Interviewer: What is the starting design, and how does it sit?

The target is a response regulatory domain-containing protein: MSSSIEHKTKRLLVVDDEYFNFEMLKAALASKFDVSYADSGQSCLASAIASPPDIILLDVCMPGLDGYDTCRMLKHTPETKNIPVVMVSGLESPSEKQAGFDAGCNAYVVKPFSVGALLEEINTVF

The binder is a 63-residue minibinder: PPDLLAGLSPGERRVDRRIARRLIRKARRKIRRLRRQPEAGSRKARKKIIFYEQFTNFLKLLL

A model of the two together, with the target as the first chain:
């Protein structure tokens, strides 16, 4: 009798308006995660409802719906409110970080970061 | 634009080395362009260069 239980690869959604940033993150994270992409806050919401990821990496500085607003909407939507959100941003002041936590993010990572530092922060939210 | 990560399937445990080499080359081109721009010394440009260099260094470990 073969085992039907396999370790399920966690799904990670990258939200960033710069496609090359997604390419780099997927290459760095693909060994640990099934990595998908949304190029805006709006497409993030649609994707997370249709196919809920296990974690969202959310860029803050996006045109249109920014990361703070996107995070607030995710946390107020029943289908997505329990998905951990790690914000990724070049905004590094204490007030900018606090705005991320006030919007409901579970962790906040300042650019530029190493892959190791990113993985550490991701692990804190599981 | 072509999806440079189109060889990766769900559940893959490592990056294809050809994809890593392509991304390293693309990052180096972006760094060169940032260094040649009139704004090359700006904080924004320097932060992008550092970000690309950190990922390039990580990708080299996969080769």
């Amino acid at each position: 009798m073969s085992s039907s239980i396999e370790h399920k690869t966690k799904r990670l959604l990258v939200v960033d308006d710069e496609y090359f940033n997604f390419e780099m993150l997927k290459a760095a994270l693909a060994s640990k995660f099934d990595v998908s992409y949304a190029d805006s806050g709006q497409s993030c919401l649609a994707s997370a409802i249709a196919s809920p990821p296990d974690i969202i990496l959310l860029d803050v500085c996006m045109p249109g719906l920014d990361g703070y607003d996107t995070c607030r909407m995710l946390k107020h939507t029943p289908e997505t409110k329990n998905i951990p959100v790690v914000m990724v941003s070049g905004l590094e002041s204490p007030s900018e970080k606090q705005a991320g936590f006030d919007a409901g993010c579970n962790a906040y990572v300042v650019k530029p970061f190493s892959v190791g530092a990113l993985l550490e922060e991701i692990n804190t939210v599981f | 634009p072509p999806d440079l990560l189109a060889g990766l399937s769900p559940g893959e445990r490592r990056v294809d080395r050809r994809i890593a080499r392509r991304l390293i080359r693309k990052a180096r081109r972006k760094i060169r362009r940032l260094r040649r721009q009139p704004e090359a010394g700006s904080r924004k440009a320097r932060k992008k260069i550092i970000f690309y260099e950190q990922f390039t260094n990580f990708l080299k470990l996969l080769l």

Designer: All structures and binding effects here come from computation, not measurement. The binder's first helix lays Leu23, Lys26, Ala27 and Lys30 against target Phe20. Its second helix spreads Phe51, Tyr52, Phe55 and Phe58 over a hydrophobic patch that includes target Met24, Ala28, Phe113 and Val115, while its Arg43 and Lys47 form salt bridges with target Glu92.

Interviewer: What does Arg13Gln + Phe51Trp do to the binder?

Designer: Predicted binding is improved, making this the current lead. On the second helix, Trp51 keeps phenylalanine's contacts with target Met24, Pro112 and Phe113 and adds Asn21 and Lys111. Loop position 13 only grazes the target either way. The larger ring is the likelier cause, but the substitutions are not tested separately.

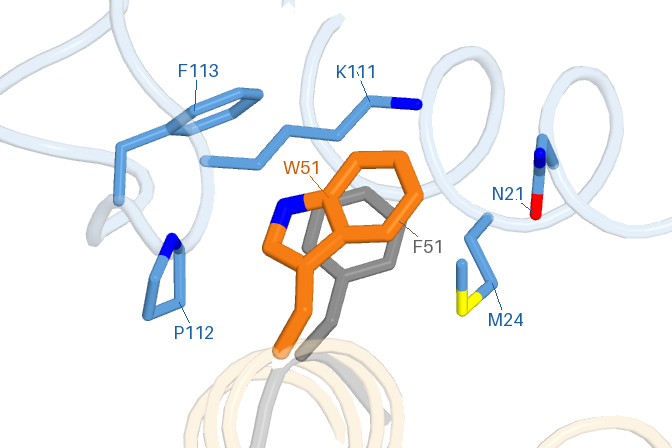
Phe51Trp, with the old side chain gray, the new one orange, and target Asn21, Met24, Lys111, Pro112 and Phe113 blue. Dashes in these pictures mark polar contacts in a single prediction; the text counts only contacts that most of the models share.

Interviewer: And Lys30Gly + Trp51Arg?

Designer: A large predicted loss, with no reliable pose. In the current lead, Lys30 pairs with target Glu18 and rests on target Phe20. Glycine removes that side chain and may loosen the first helix, while arginine puts a charge where the aromatic ring sits. Either could be responsible.

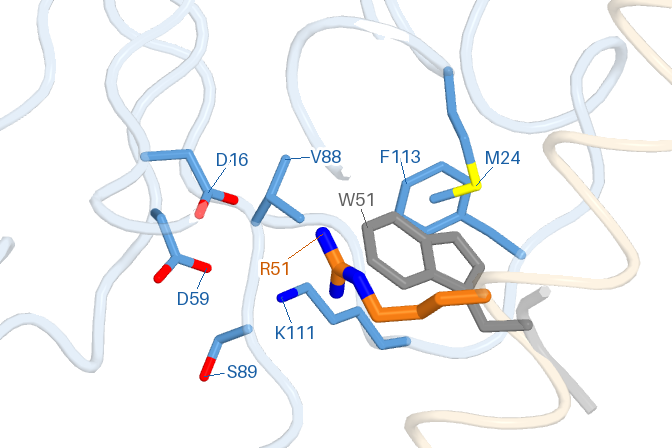
Trp51Arg laid onto the earlier design's pose, near target Asp16, Met24, Asp59, Lys111 and Phe113.

Interviewer: How about Gly7Gln + Ile50Phe?

Designer: Computed binding goes down. Loop position 7 makes no lasting contact, and position 50 meets target Pro112 with either side chain. However, binder Tyr52 and Gln54 lose their hydrogen bonds to target Asn21 and the Phe113 backbone. The bulkier ring may nudge the second helix, though the loop change could also matter.

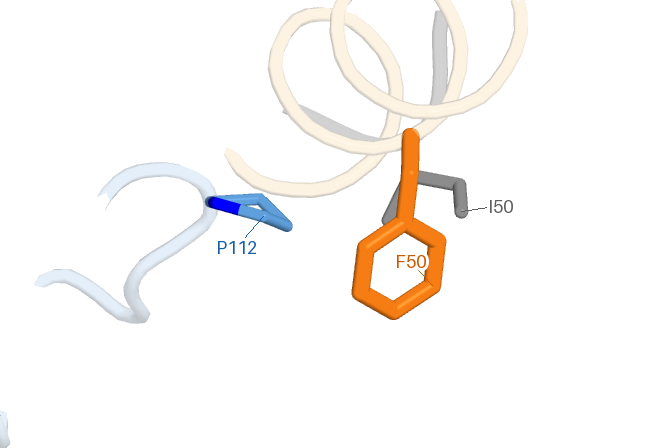
Ile50Phe beside target Pro112.

Interviewer: What happens with Lys48Asn?

Designer: It is computed to be favorable and is carried forward. This second-helix residue trades a salt bridge with target Glu18 for a hydrogen bond to target Lys111. A neutral amide plausibly suits that lysine better than another positive charge. The binder also moves, its Arg43 switching from target Glu92 to Glu96, so the gain may not be purely local.

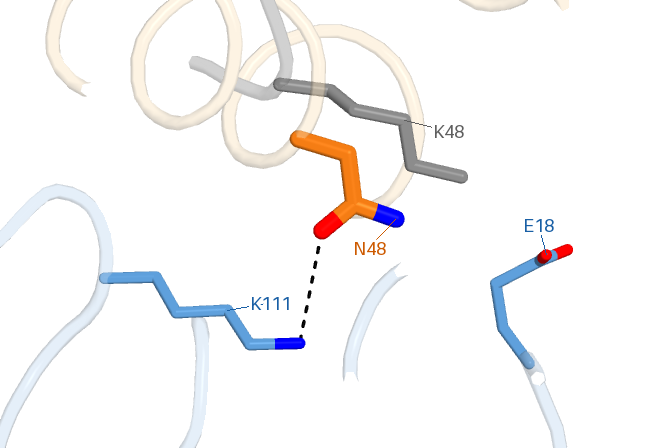
Lys48Asn with target Glu18 and Lys111.

Interviewer: And Leu8Asn?

Designer: Predicted binding is essentially unchanged, so leucine stays. In this pose the loop residue only brushes target Ser31, and asparagine finds no stable partner, so there seems little to lose.

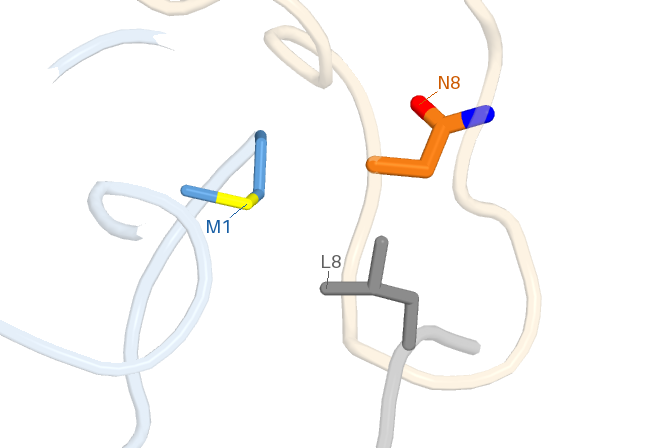
Leu8Asn near target Met1, with the old binder laid onto the new pose.

Interviewer: What about Phe55Leu?

Designer: That is a predicted loss. Both side chains reach from the second helix to target Met24, but the binder repositions, and its Arg43 loses the salt bridge to target Glu96. The smaller side chain may support the helix less well.

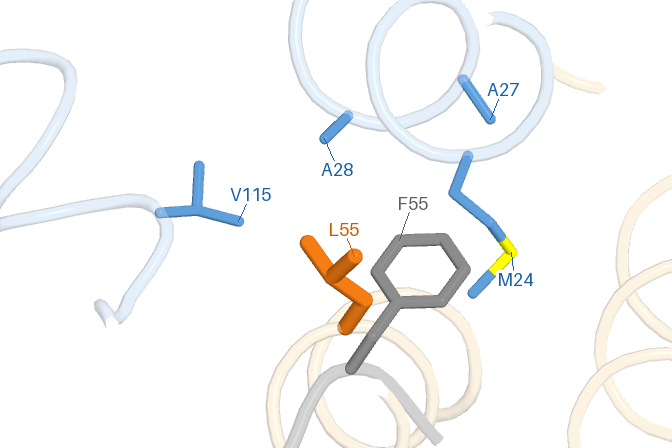
Phe55Leu with target Met24, Ala27, Ala28 and Val115.

Interviewer: How does Val15Ile + Phe55Trp fare?

Designer: Predicted binding is reduced. Trp55 extends beyond target Met24 to Leu25, Ala28 and Val115, while loop position 15 stays disengaged. Meanwhile binder Trp51 loses target Leu25, and binder Lys47 loses a hydrogen bond to the target Lys111 backbone. Those losses may outweigh the added packing, but neither substitution can be singled out.

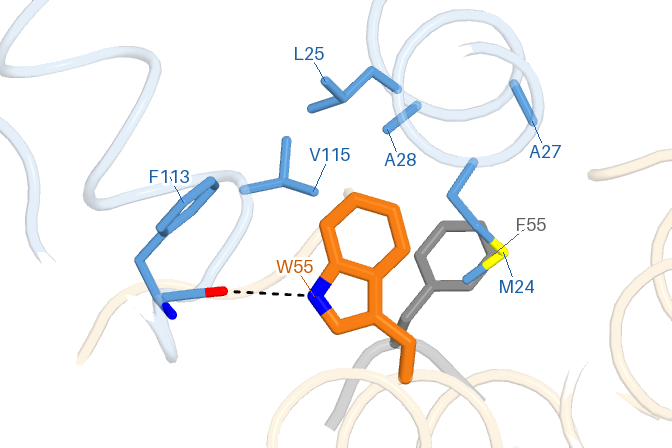
Phe55Trp among target Met24, Leu25, Ala28, Phe113 and Val115.

Interviewer: And Lys47Phe?

Designer: It is computed to be unfavorable. This second-helix lysine forms a salt bridge with target Glu92 and a hydrogen bond to the target Lys111 backbone. Phenylalanine keeps only the contact with target Gly90, suggesting that the site prefers a charged hydrogen-bond donor.

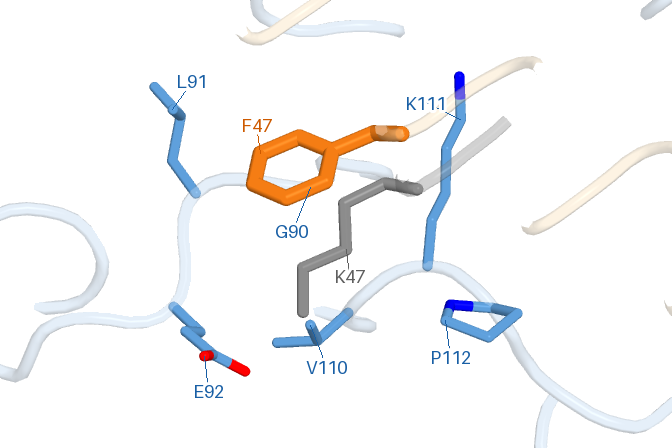
Lys47Phe near target Gly90, Glu92 and Lys111.

Interviewer: What comes of Gly7Ala + Phe55Tyr?

Designer: Computed binding holds about level, and the current lead stands. Tyr55 keeps the packing against target Met24 and adds a hydrogen bond to its backbone, while position 7 gives up a faint contact with target Lys32. The pose adjusts without evident benefit.

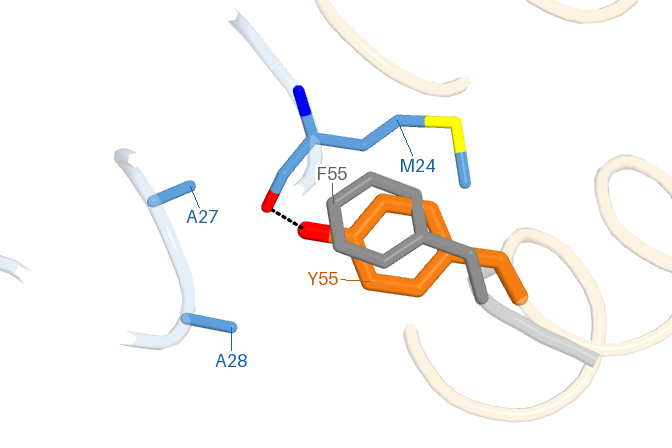
Phe55Tyr with target Met24, Ala27 and Ala28.

Interviewer: And Phe55Trp + Leu59Phe?

Designer: Computed binding goes up, and this variant becomes the current lead. Trp55 adds target Leu25, Ala28 and Val115 to its Met24 contact. One helical turn along, Phe59 settles on target Met24 and Ala27, where leucine has no lasting contact. Together the rings seem to cover the hydrophobic patch more fully. The binder also resettles, bringing its loop residue Leu8 against target Val115 and Gly116, and its Glu12 against target Lys32, while its Arg43 leaves target Glu96.

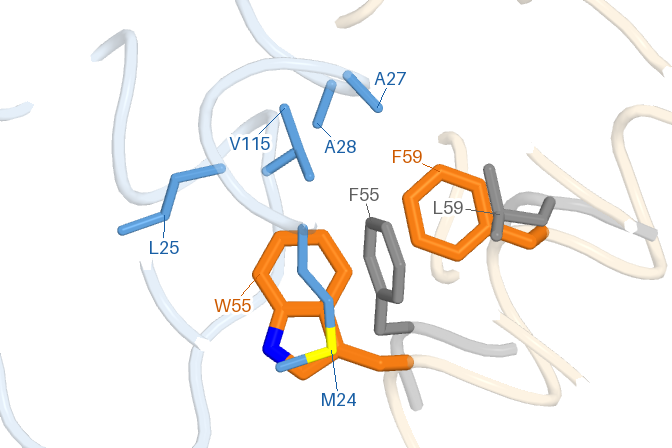
Phe55Trp + Leu59Phe with target Met24, Leu25, Ala27, Ala28 and Val115.

Interviewer: What does Arg43Lys do?

Designer: There is no real predicted change, so arginine stays. This second-helix residue now only skims target Glu92, and lysine makes no persistent contact. The position appears peripheral in this pose.

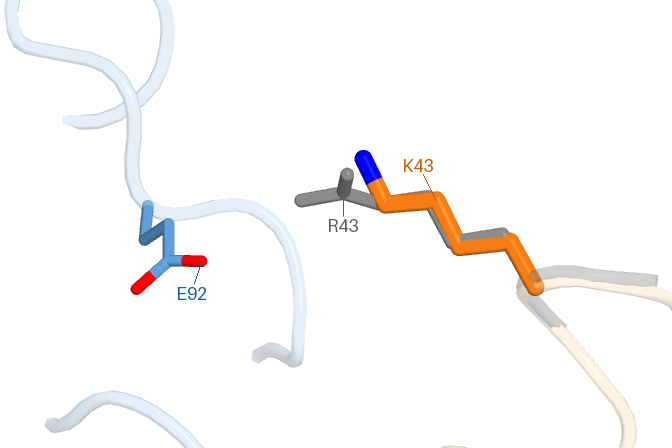
Arg43Lys near target Glu92.

Interviewer: And Lys30Arg?

Designer: Predicted binding is about the same, and lysine is kept. Both residues pair with target Glu18 and lie against target Phe20, so either long, positive side chain seems to serve.

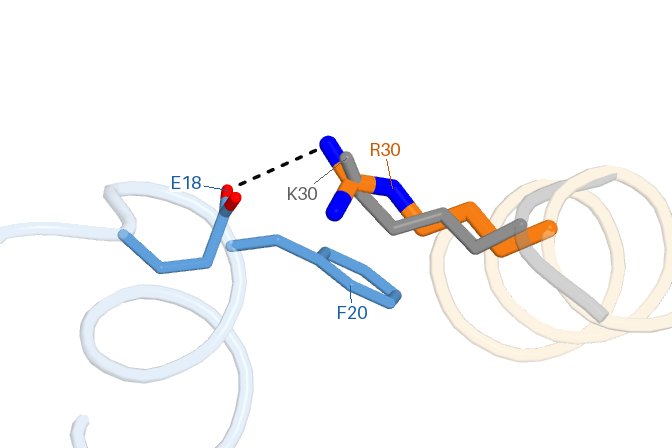
Lys30Arg with target Glu18 and Phe20.

Interviewer: How about Phe59Leu?

Designer: Computed binding goes down sharply. Leucine fails to hold the ring's contacts with target Met24 and Ala27, and binder Trp51 loses a hydrogen bond to target Asn21. This reversal isolates Phe59 as important alongside Trp55, probably because it reaches a surface that leucine cannot cover.

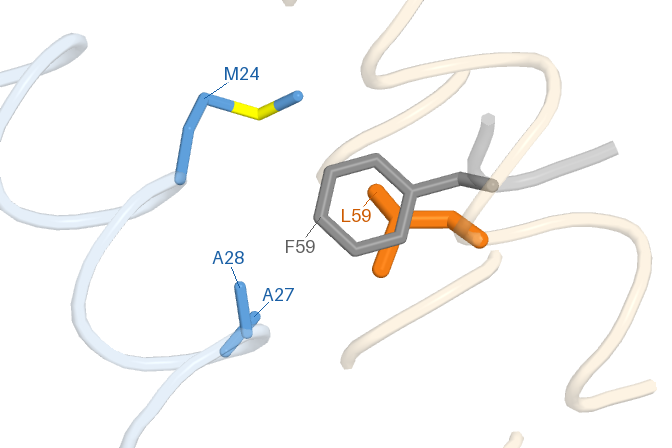
Phe59Leu with target Met24, Ala27 and Ala28.

Interviewer: What about Leu8Val + Lys26Tyr?

Designer: The pair is computed to be strongly unfavorable, and no dependable pose emerges. Valine may be too short to replace Leu8 against target Val115 and Gly116, while tyrosine cannot reproduce Lys26's salt bridge with target Glu23. Their effects cannot be separated. The earlier tolerance of asparagine at position 8 belongs to a pose where that residue is hardly engaged.

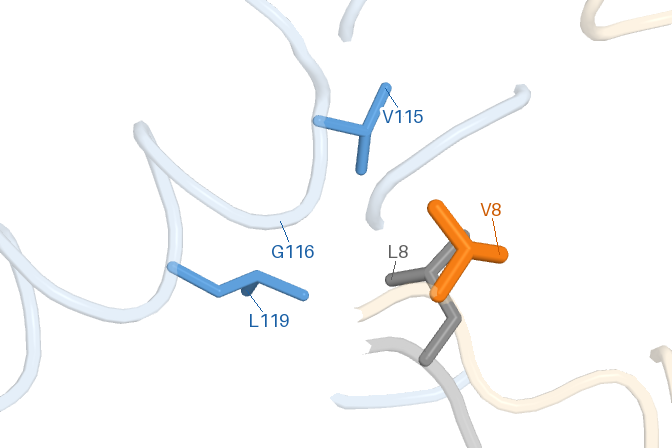
Leu8Val with target Val115, Gly116 and Leu119.

Interviewer: And Glu12Val?

Designer: Predicted binding is greatly reduced. Glu12 lies against target Lys32 and Leu119 and forms a salt bridge with that lysine. Valine holds neither, and binder Leu8 slips off target Gly116. The glutamate's length and charge probably anchor the loop.

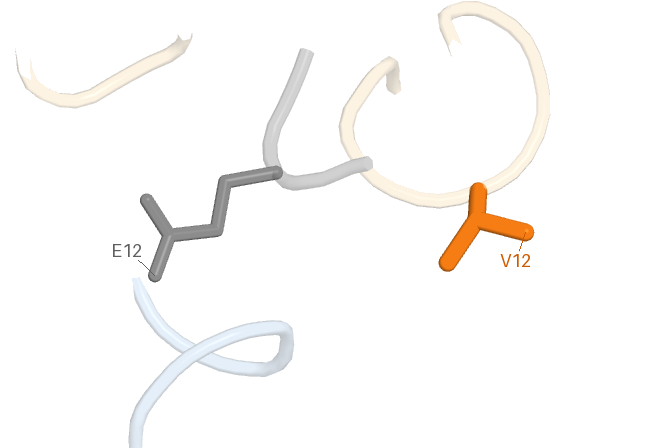
Glu12Val, with the old binder laid onto the new pose and no target residue close enough to draw.

Interviewer: What happens with Val15Ile + Ala20Leu?

Designer: It gives a predicted loss. Val15 rests on target Ala27, which isoleucine only grazes, and first-helix position 20 stays off the target. The binder shifts, and its Glu12 loses the salt bridge to target Lys32. Extra bulk at either position might displace the loop.

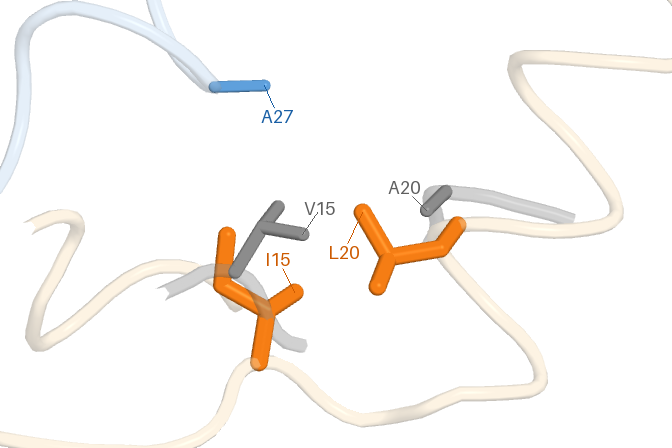
Val15Ile + Ala20Leu with target Ala27.

Interviewer: Which design comes out best overall?

Designer: The one carrying Arg13Gln + Lys48Asn + Phe51Trp + Phe55Trp + Leu59Phe. It shows a large predicted gain over the start, and its interface is modelled with confidence.

Its sequence is: PPDLLAGLSPGEQRVDRRIARRLIRKARRKIRRLRRQPEAGSRKARKNIIWYEQWTNFFKLLL

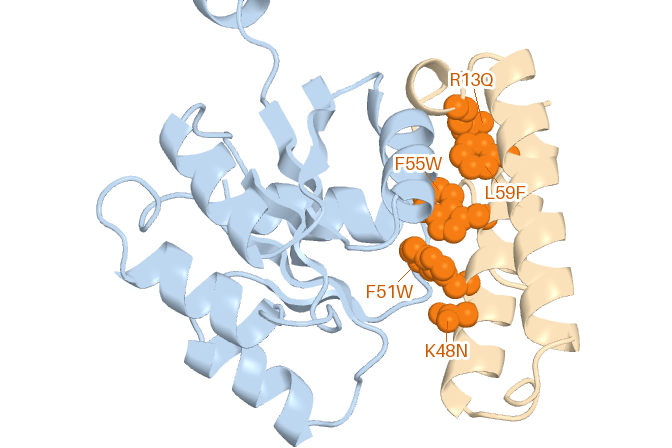
The whole final complex, with the target pale blue, the binder pale orange, and side chains that differ from the start as orange spheres.

Interviewer: So what does this target want from a binder?

Designer: The predictions favor an aromatic face on the second helix. Binder Trp51 sits by target Asn21 and Lys111 through Phe113, while binder Tyr52, Trp55, Phe58 and Phe59 cover the patch around target Met24, Ala28 and Val115. Trp55 is part of a predicted gain only when paired with Phe59. On the first helix, Leu23 and Ala27 cover target Phe20.

Around that core, they favor complementary polar side chains: Glu12 for target Lys32, Lys26 for target Glu23, lysine or arginine at 30 for target Glu18, lysine at 47 and asparagine at 48. The binder's Leu8 and Val15 add hydrophobic loop contacts.

They disfavor leucine at 55 or 59 and hydrophobic replacements for Glu12 or Lys47. Arginine at 51, glycine at 30, valine at 8, tyrosine at 26 and extra bulk at 15, 20 or 50 also look risky, though that evidence comes only from paired substitutions.